The target is a universal stress protein from a Dehalococcoidia bacterium.

Target sequence: MDSSSSSGRGDTHRVGYRRILVPTDGSPLAEAAYVHARAISAEHRADVVILRSVVPRANRLALGGAVAMAPGAVQLLATLNADVEAELEVARANVREVRDAFESRGVRCAPPRVVEGVPGEVIIRVARDLRCDLIVMSTHGRSGLGRLVLGSVAQYVVAHLEDPALLLCRPAHHGQP

Starting binder: GIERFRHKDYELELDDKNKVSKVTDIATNKPIVVKGKVAVAVILHPDGSIEIIYEDGSVLVIN

Structure prediction before any mutation:
Amino acid sequence: MDSSSSSGRGDTHRVGYRRILVPTDGSPLAEAAYVHARAISAEHRADVVILRSVVPRANRLALGGAVAMAPGAVQLLATLNADVEAELEVARANVREVRDAFESRGVRCAPPRVVEGVPGEVIIRVARDLRCDLIVMSTHGRSGLGRLVLGSVAQYVVAHLEDPALLLCRPAHHGQP
Amino acid sequence: GIERFRHKDYELELDDKNKVSKVTDIATNKPIVVKGKVAVAVILHPDGSIEIIYEDGSVLVIN
């Protein structure tokens, strides 16, 4: 397959990245990650998978359980379920839009993913399941000034990730003071 | 503020200007000399190594 390793002194060669996971929260802060992911994909000819997580259903069911003792509980539960479906549809549209922007610049994308769950846990699980060898994500910080500040999702991923490499980049947007 | 985060055997410190001011081998508590440039990204590798990507495009590898 890779003939560049067939001979030569030392014979240690870096394996190029083949599949890059790019989590997004739908905010402009994620745009710095897209720039890095596109550059690495072009250099290594790697596929890109766009991923978005959505609020866990368990939180909404717990609220519905507390309300189930009240009049009108059936209608309230129906409303809560409709809210989850609306959130999923918004997430699906968002990941398609991001994927299309990547593809318009020549990046090959695997099917994007929308997954219910806690963001850090979802990122690690999806990276494993899809055999991603790089995760590219922006940090986000309270300052919003483009600093490398680990937000709670990034902290979780750093603490729990075992196999793929992780690229952390500063947010694209320099926010107000 | 100084921001700190850890990967495997190393702890990184960034100053208010996103300069990597210090890298410490956690097991030995010994510092590793780094350049005080603005970092735009870091890559944390499974083998424990770290790549620091600076705003000027240069890269520092810490093994």

None of these binders has been made or tested, so every structure and binding outcome is a computed prediction.

## Variant 1

Q: Binder I2, in a loop, has no lasting target contact, while E3, on the first strand, rests against target V149. True or false: I to T at position 2 with E to Y at position 3 outperforms the starting design?

A: True, predicted binding improves, and this becomes the running best. T2 stays free, while Y3 lies against target V149 and L150. An aromatic ring plausibly suits this greasy loop better than a carboxylate, though neither substitution is tried alone.

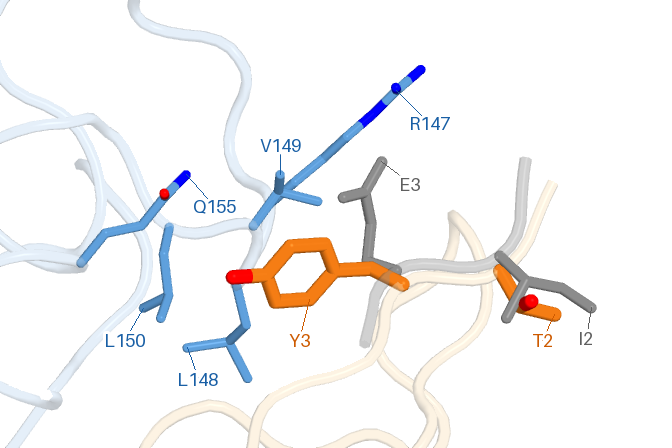
E to Y at 3 and I to T at 2 near target V149 and L150, with old side chains gray, new ones orange and target residues blue. Each close-up shows one of several predicted models, with close polar atoms joined by dashes; the discussion ignores those that don't recur across predictions.

## Variant 2

Q: Binder L44, on the fifth strand, touches target V158 and L166 and shares a backbone hydrogen bond with L166. Does L to M at position 44 bind more tightly or more loosely?

A: More loosely, by prediction. M44 keeps the hydrogen bond and target V158, but its side chain trades L166 for L168. Branched leucine may fill this spot better than flexible methionine.

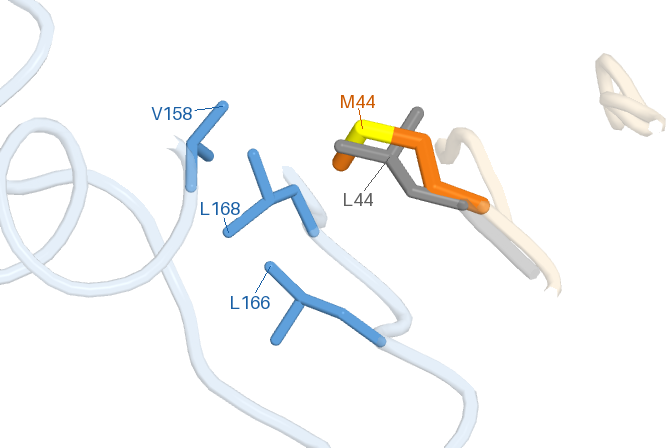
L to M at 44, with target V158, L166 and L168.

## Variant 3

Q: Binder E55, in a loop, forms a salt bridge with target R170. What should we expect from E to W at position 55?

A: Binding is likely impaired. W55 finds no stable partner, and a new contact between binder F5 and target V158 apparently cannot make up for the lost charge pair.

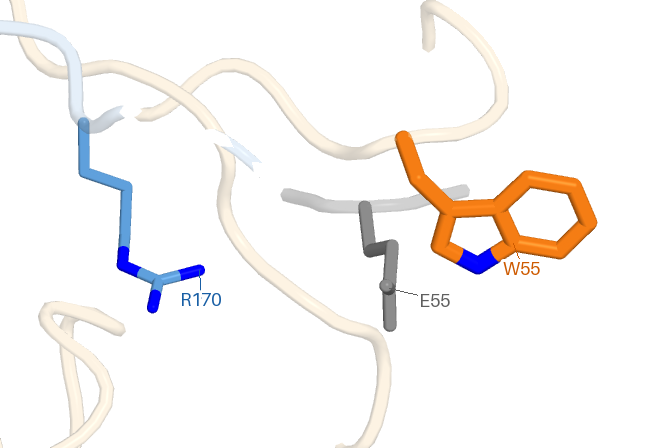
E to W at 55, with target R170.

## Variant 4

Q: Binder L14, on the second strand, grazes target L148, and I43, on the fifth, sits against target L167. Is L to K at position 14 with I to L at position 43 worth keeping?

A: No, predicted binding declines. L43 still meets target L167, but K14 loses touch, the binder shifts, and its A41 leaves target C169. Either substitution could be responsible.

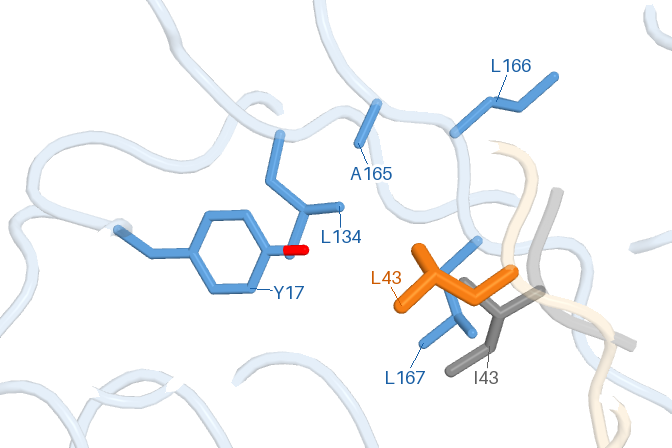
I to L at 43, with target Y17, L134 and L167.

## Variant 5

Q: Binder I43 makes a hydrophobic contact with target L167. True or false: I to E at position 43 outperforms the running best?

A: False, it is predicted to do far worse, and no reliable binding arrangement emerges. Burying a charge against leucine, with nothing to replace the surrounding water, is probably too costly.

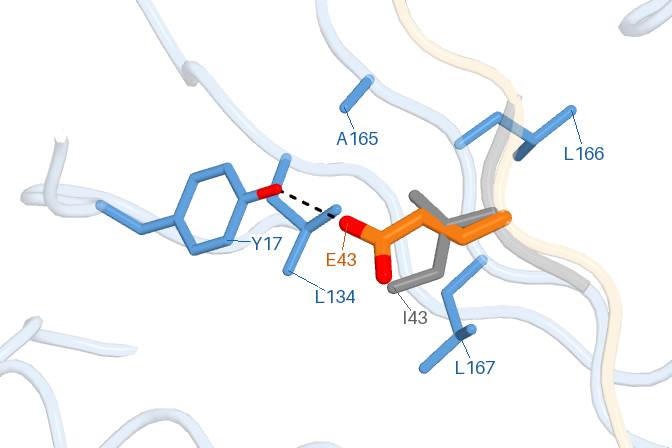
I to E at 43, with target Y17, L134 and L167.

## Variant 6

Q: Binder L14 brushes target L148, and I53, on the sixth strand, brushes target L167. Is L to S at position 14 with I to F at position 53 tighter or looser?

A: Looser, as modelled. Neither new residue holds on to the target. Both polar replacements of L14 accompany a decline, hinting that its hydrophobic bulk matters, but each comes with another substitution.

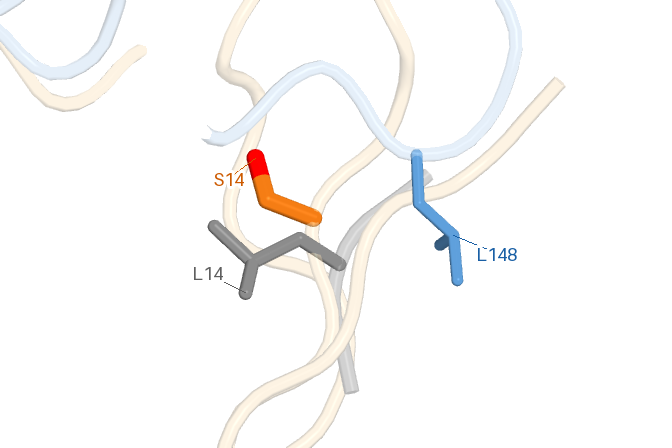
L to S at 14, with target L148.

## Variant 7

Q: Binder R6, on the first strand, only just reaches target V158. What is the expected outcome of R to K at position 6?

A: Binding is likely comparable, and the running best stands. K6 makes the same faint contact. One long, positive side chain seems as good as another here.

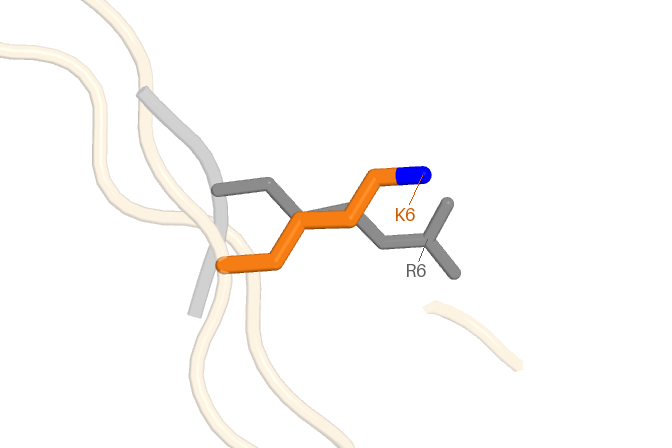
R to K at 6, with no target residue close enough to draw.

## Variant 8

Q: Binder V40, on the fifth strand, is hydrogen-bonded backbone to backbone with target R170. Is V to L at position 40 worth adopting?

A: Not especially; predicted binding hardly changes, so V40 stays. L40 skims target H36, L168, C169 and R170, without the earlier hydrogen bond. Binder F5 gains target V158 and binder V38 gains target R170, so gains and losses may cancel.

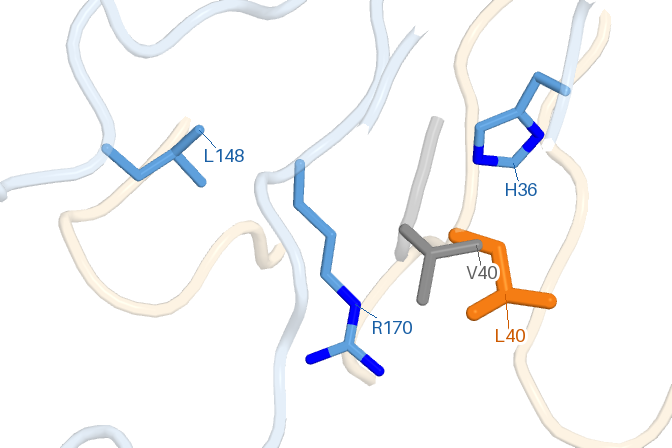
V to L at 40, with target H36, L148 and R170.

## Variant 9

Q: Binder I43 touches target L167, and the loop residue P46 nestles against target D163, P164 and A165. True or false: I to Y at position 43 with P to K at position 46 beats the running best?

A: False, predicted binding falls sharply. Y43 adds target L134, K46 forms a salt bridge with target D163, and binder Y3 and F5 reach target Q155 and V158. However, position 46 loses target P164 and A165, and binder A41 loses target C169. The new contacts may come at the expense of a close fit along the strand.

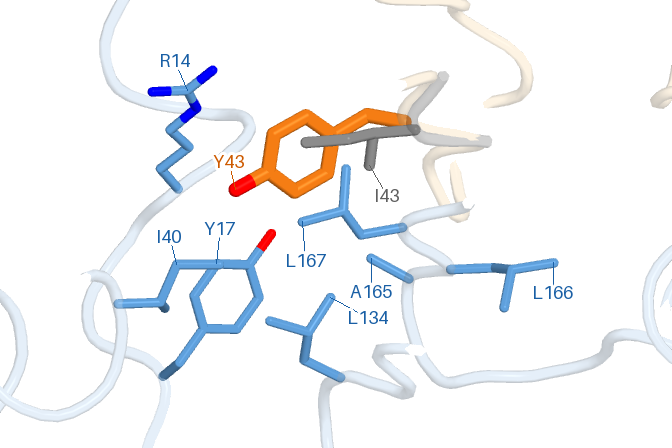
I to Y at 43, with target Y17, L134 and L167.

## Variant 10

Q: Binder L44 lies against target V158 and L166, and E55 pairs with target R170. Is L to V at position 44 with E to L at position 55 tighter or looser?

A: Much looser in the prediction, with no dependable placement of the binder. Valine has less reach and leucine has no charge, so two separate holds may weaken together.

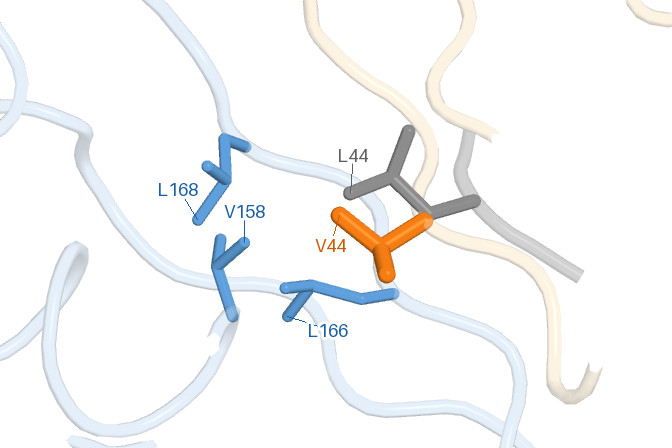
L to V at 44, with target V158, L166 and L168.

## Variant 11

Q: Binder V42, on the fifth strand, meets target L168 through both its side chain and a backbone hydrogen bond. What do we expect from V to A at position 42?

A: Binding is likely impaired. A42 keeps only the hydrogen bond, and binder F5 loses target L150, although binder N18 gains a hydrogen bond to target H140. Alanine probably leaves this hydrophobic patch underfilled.

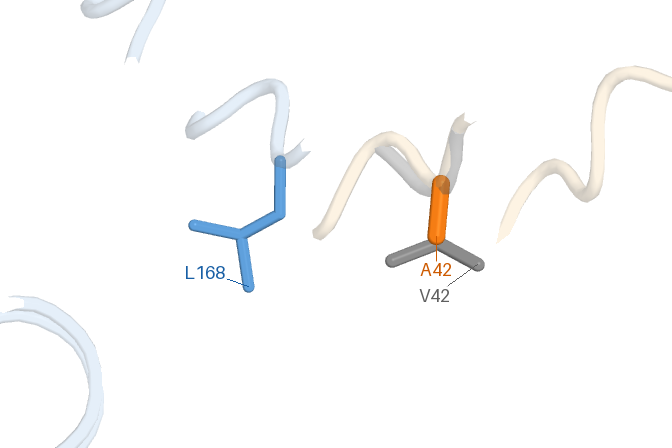
V to A at 42, with target L168.

## Variant 12

Q: Binder A41, on the fifth strand, tucks against target L167 and C169, while E55 bridges to target R170. Would A to V at position 41 with E to Y at position 55 be worth keeping?

A: No, computed binding drops steeply. The binder docks differently, with V41 against target V158 and L168 and Y55 unengaged. Crowding at 41, the missing salt bridge, or both could explain the move.

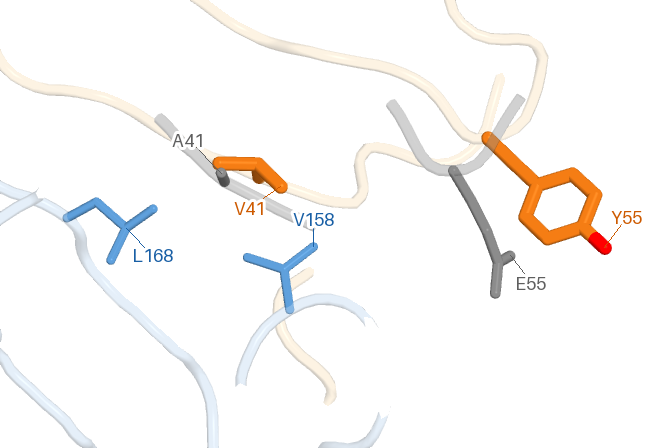
A to V at 41 and E to Y at 55, with target V158 and L168 and the old binder laid onto the new pose.

## Variant 13

Q: Binder V40 bonds to the backbone of target R170, and I43 touches target L167. True or false: V to F at position 40 with I to E at position 43 outperforms the running best?

A: False, it is predicted to fall far short, without a trustworthy bound structure. E43 does this by itself, so we learn little about F40 beyond its offering no rescue.

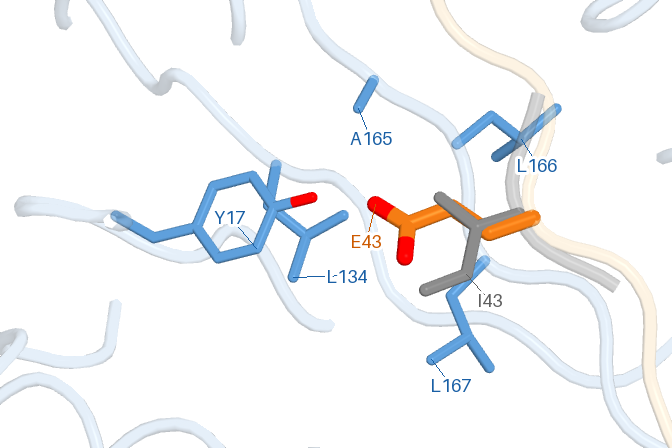
I to E at 43, with target Y17, L134 and L167 and the variant laid onto the earlier design's pose.

## Variant 14

Q: Binder R6 grazes target V158, and A41 fits against target L167 and C169. Is R to K at position 6 with A to L at position 41 tighter or looser?

A: Looser, by prediction. K6 behaves as before, and L41 adds target H36. The binder shifts, bringing its Y3, F5 and N18 to target Q155, V158 and T139, respectively. Since K6 alone is neutral, suspicion falls on leucine's bulk displacing the strand.

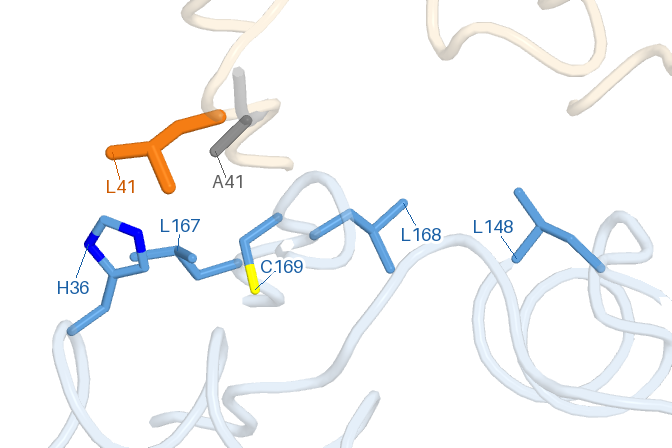
A to L at 41, with target H36, L167 and C169.

## Variant 15

Q: Binder F5, on the first strand, leans on target L150. What is the expected outcome of F to I at position 5?

A: Binding is likely improved, and this becomes the running best. I5 lightly touches target L150, V158 and L168. A compact, branched side chain may settle among them more easily than a ring, though such faint contacts explain little.

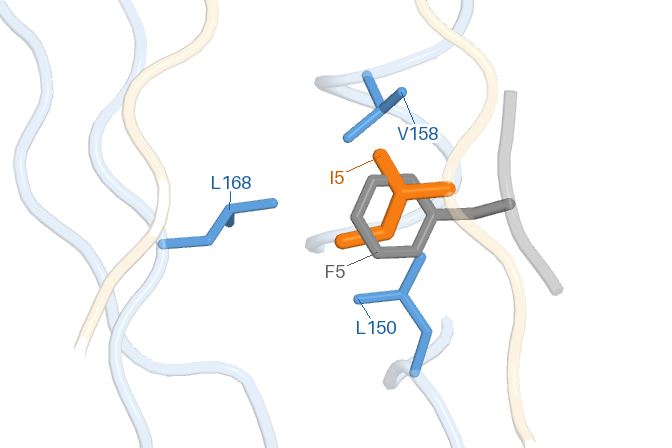
F to I at 5, with target L150, V158 and L168.

## Variant 16

Q: Neither binder K35, in a loop, nor I62, on the seventh strand, stays in contact with the target. Is K to D at position 35 with I to V at position 62 worth keeping?

A: Yes, predicted binding improves, and both join the running best. D35 and V62 also stay clear of the target, but binder Y3 regains target V149 and binder D16 settles against target L148. The effect seems indirect, and we cannot assign it to either substitution.

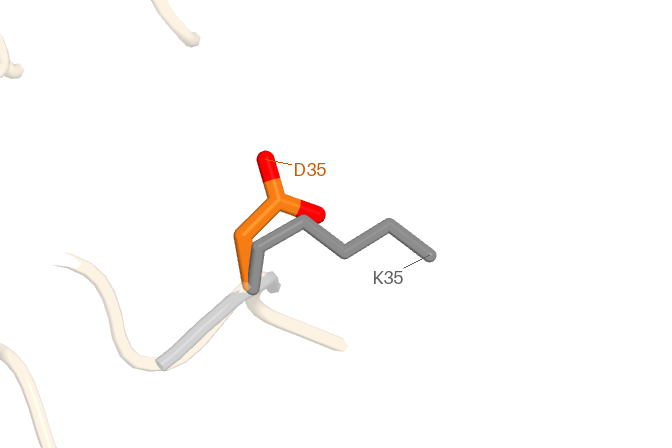
K to D at 35, with no target residue close enough to draw.

## Variant 17

Q: Binder I43 touches target L167 from between V42 and L44, which both hydrogen-bond to the target's backbone. True or false: I to P at position 43 beats the running best?

A: False, the predicted loss is large, and no convincing complex forms. Proline lacks a backbone NH and bends strands, so it probably disrupts the pairing on either side.

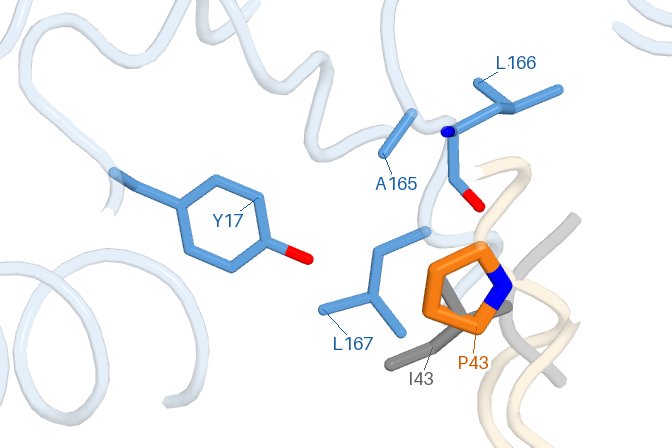
I to P at 43, with target Y17, L166 and L167.

## Variant 18

Q: Binder D15, in a loop, has no persistent target partner. Is D to Y at position 15 tighter or looser?

A: Much looser, as modelled. Y15 brushes target R170, while binder N18 loses its current contact with that arginine and E55 loses its salt bridge. Binder Y3 also leaves target L150. Removing a negative charge and adding a ring may unsettle the arrangement around the arginine.

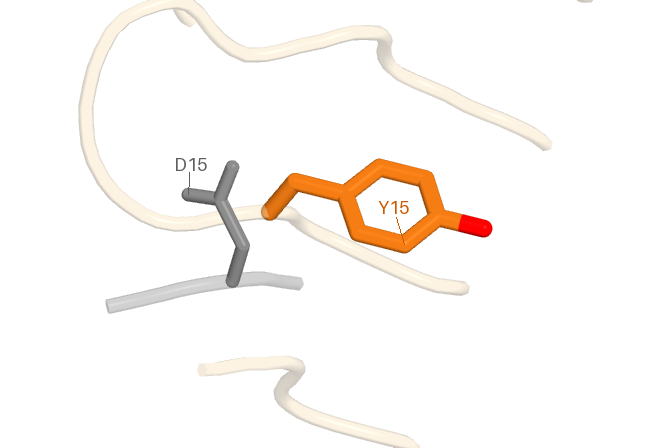
D to Y at 15, with no target residue close enough to draw.

## Variant 19

Q: Binder I5 now rests on target L150 and L168, and L44 on target V158 and L166. What should we expect from I to E at position 5 with L to T at position 44?

A: Binding is likely to be severely impaired, and the binder cannot be placed with any certainty. Both substitutions bring polar groups to a hydrophobic surface, so either could contribute.

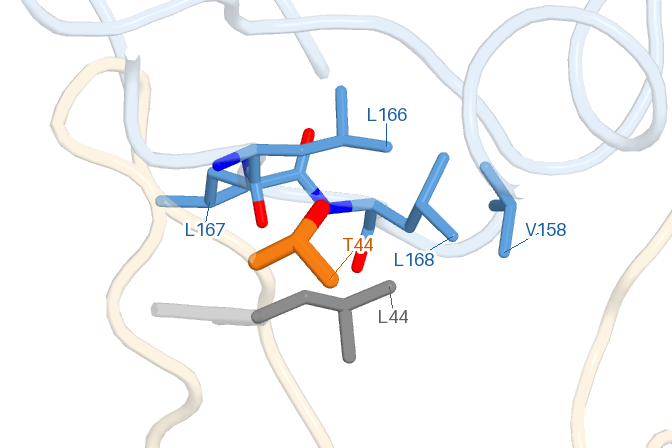
L to T at 44, with target V158, L166 and L168 and the variant laid onto the earlier design's pose.

## What this target wants

The best design overall is variant 16, predicted to bind far better than the start, with a confidently modelled interface. It carries I to T at 2, E to Y at 3, F to I at 5, K to D at 35 and I to V at 62.

Final binder: GTYRIRHKDYELELDDKNKVSKVTDIATNKPIVVDGKVAVAVILHPDGSIEIIYEDGSVLVVN

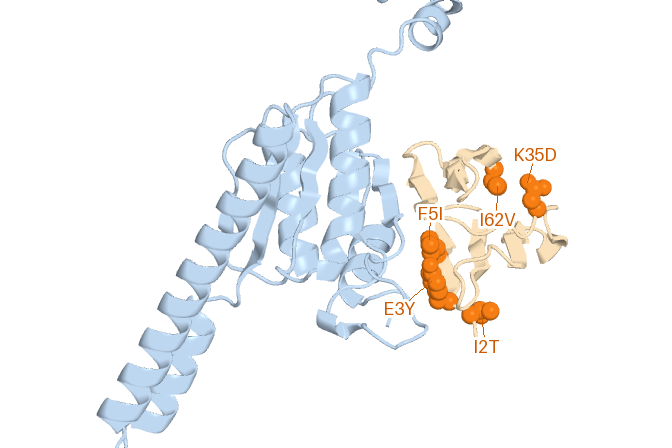
The whole final complex, with the target pale blue, the binder pale orange and side chains that differ from the start as orange spheres.

The predictions favor a binder strand paired with the target's, through backbone hydrogen bonds from binder V40, V42 and L44 to target R170, L168 and L166. Along it, they favor small alanine at 41 against target L167 and C169, valine over alanine at 42, isoleucine at 43 against target L167, and leucine at 44 against target V158 and L166. Just beyond, binder P46 fits target D163 through A165.

Beside this strand, the favored design has aromatic Y3 on target H140 and L148 through L150, and branched, hydrophobic I5 on target L150 and L168. Acidic binder E55 pairs with target R170, and D15 appears to support that arrangement indirectly.

Binder positions 6 and 40 tolerate the conservative substitutions tried. The predictions argue against charge or proline at 43, extra bulk at 41, losing the acid at 15 or 55 and, less certainly, polar residues at 5, 14 and 44.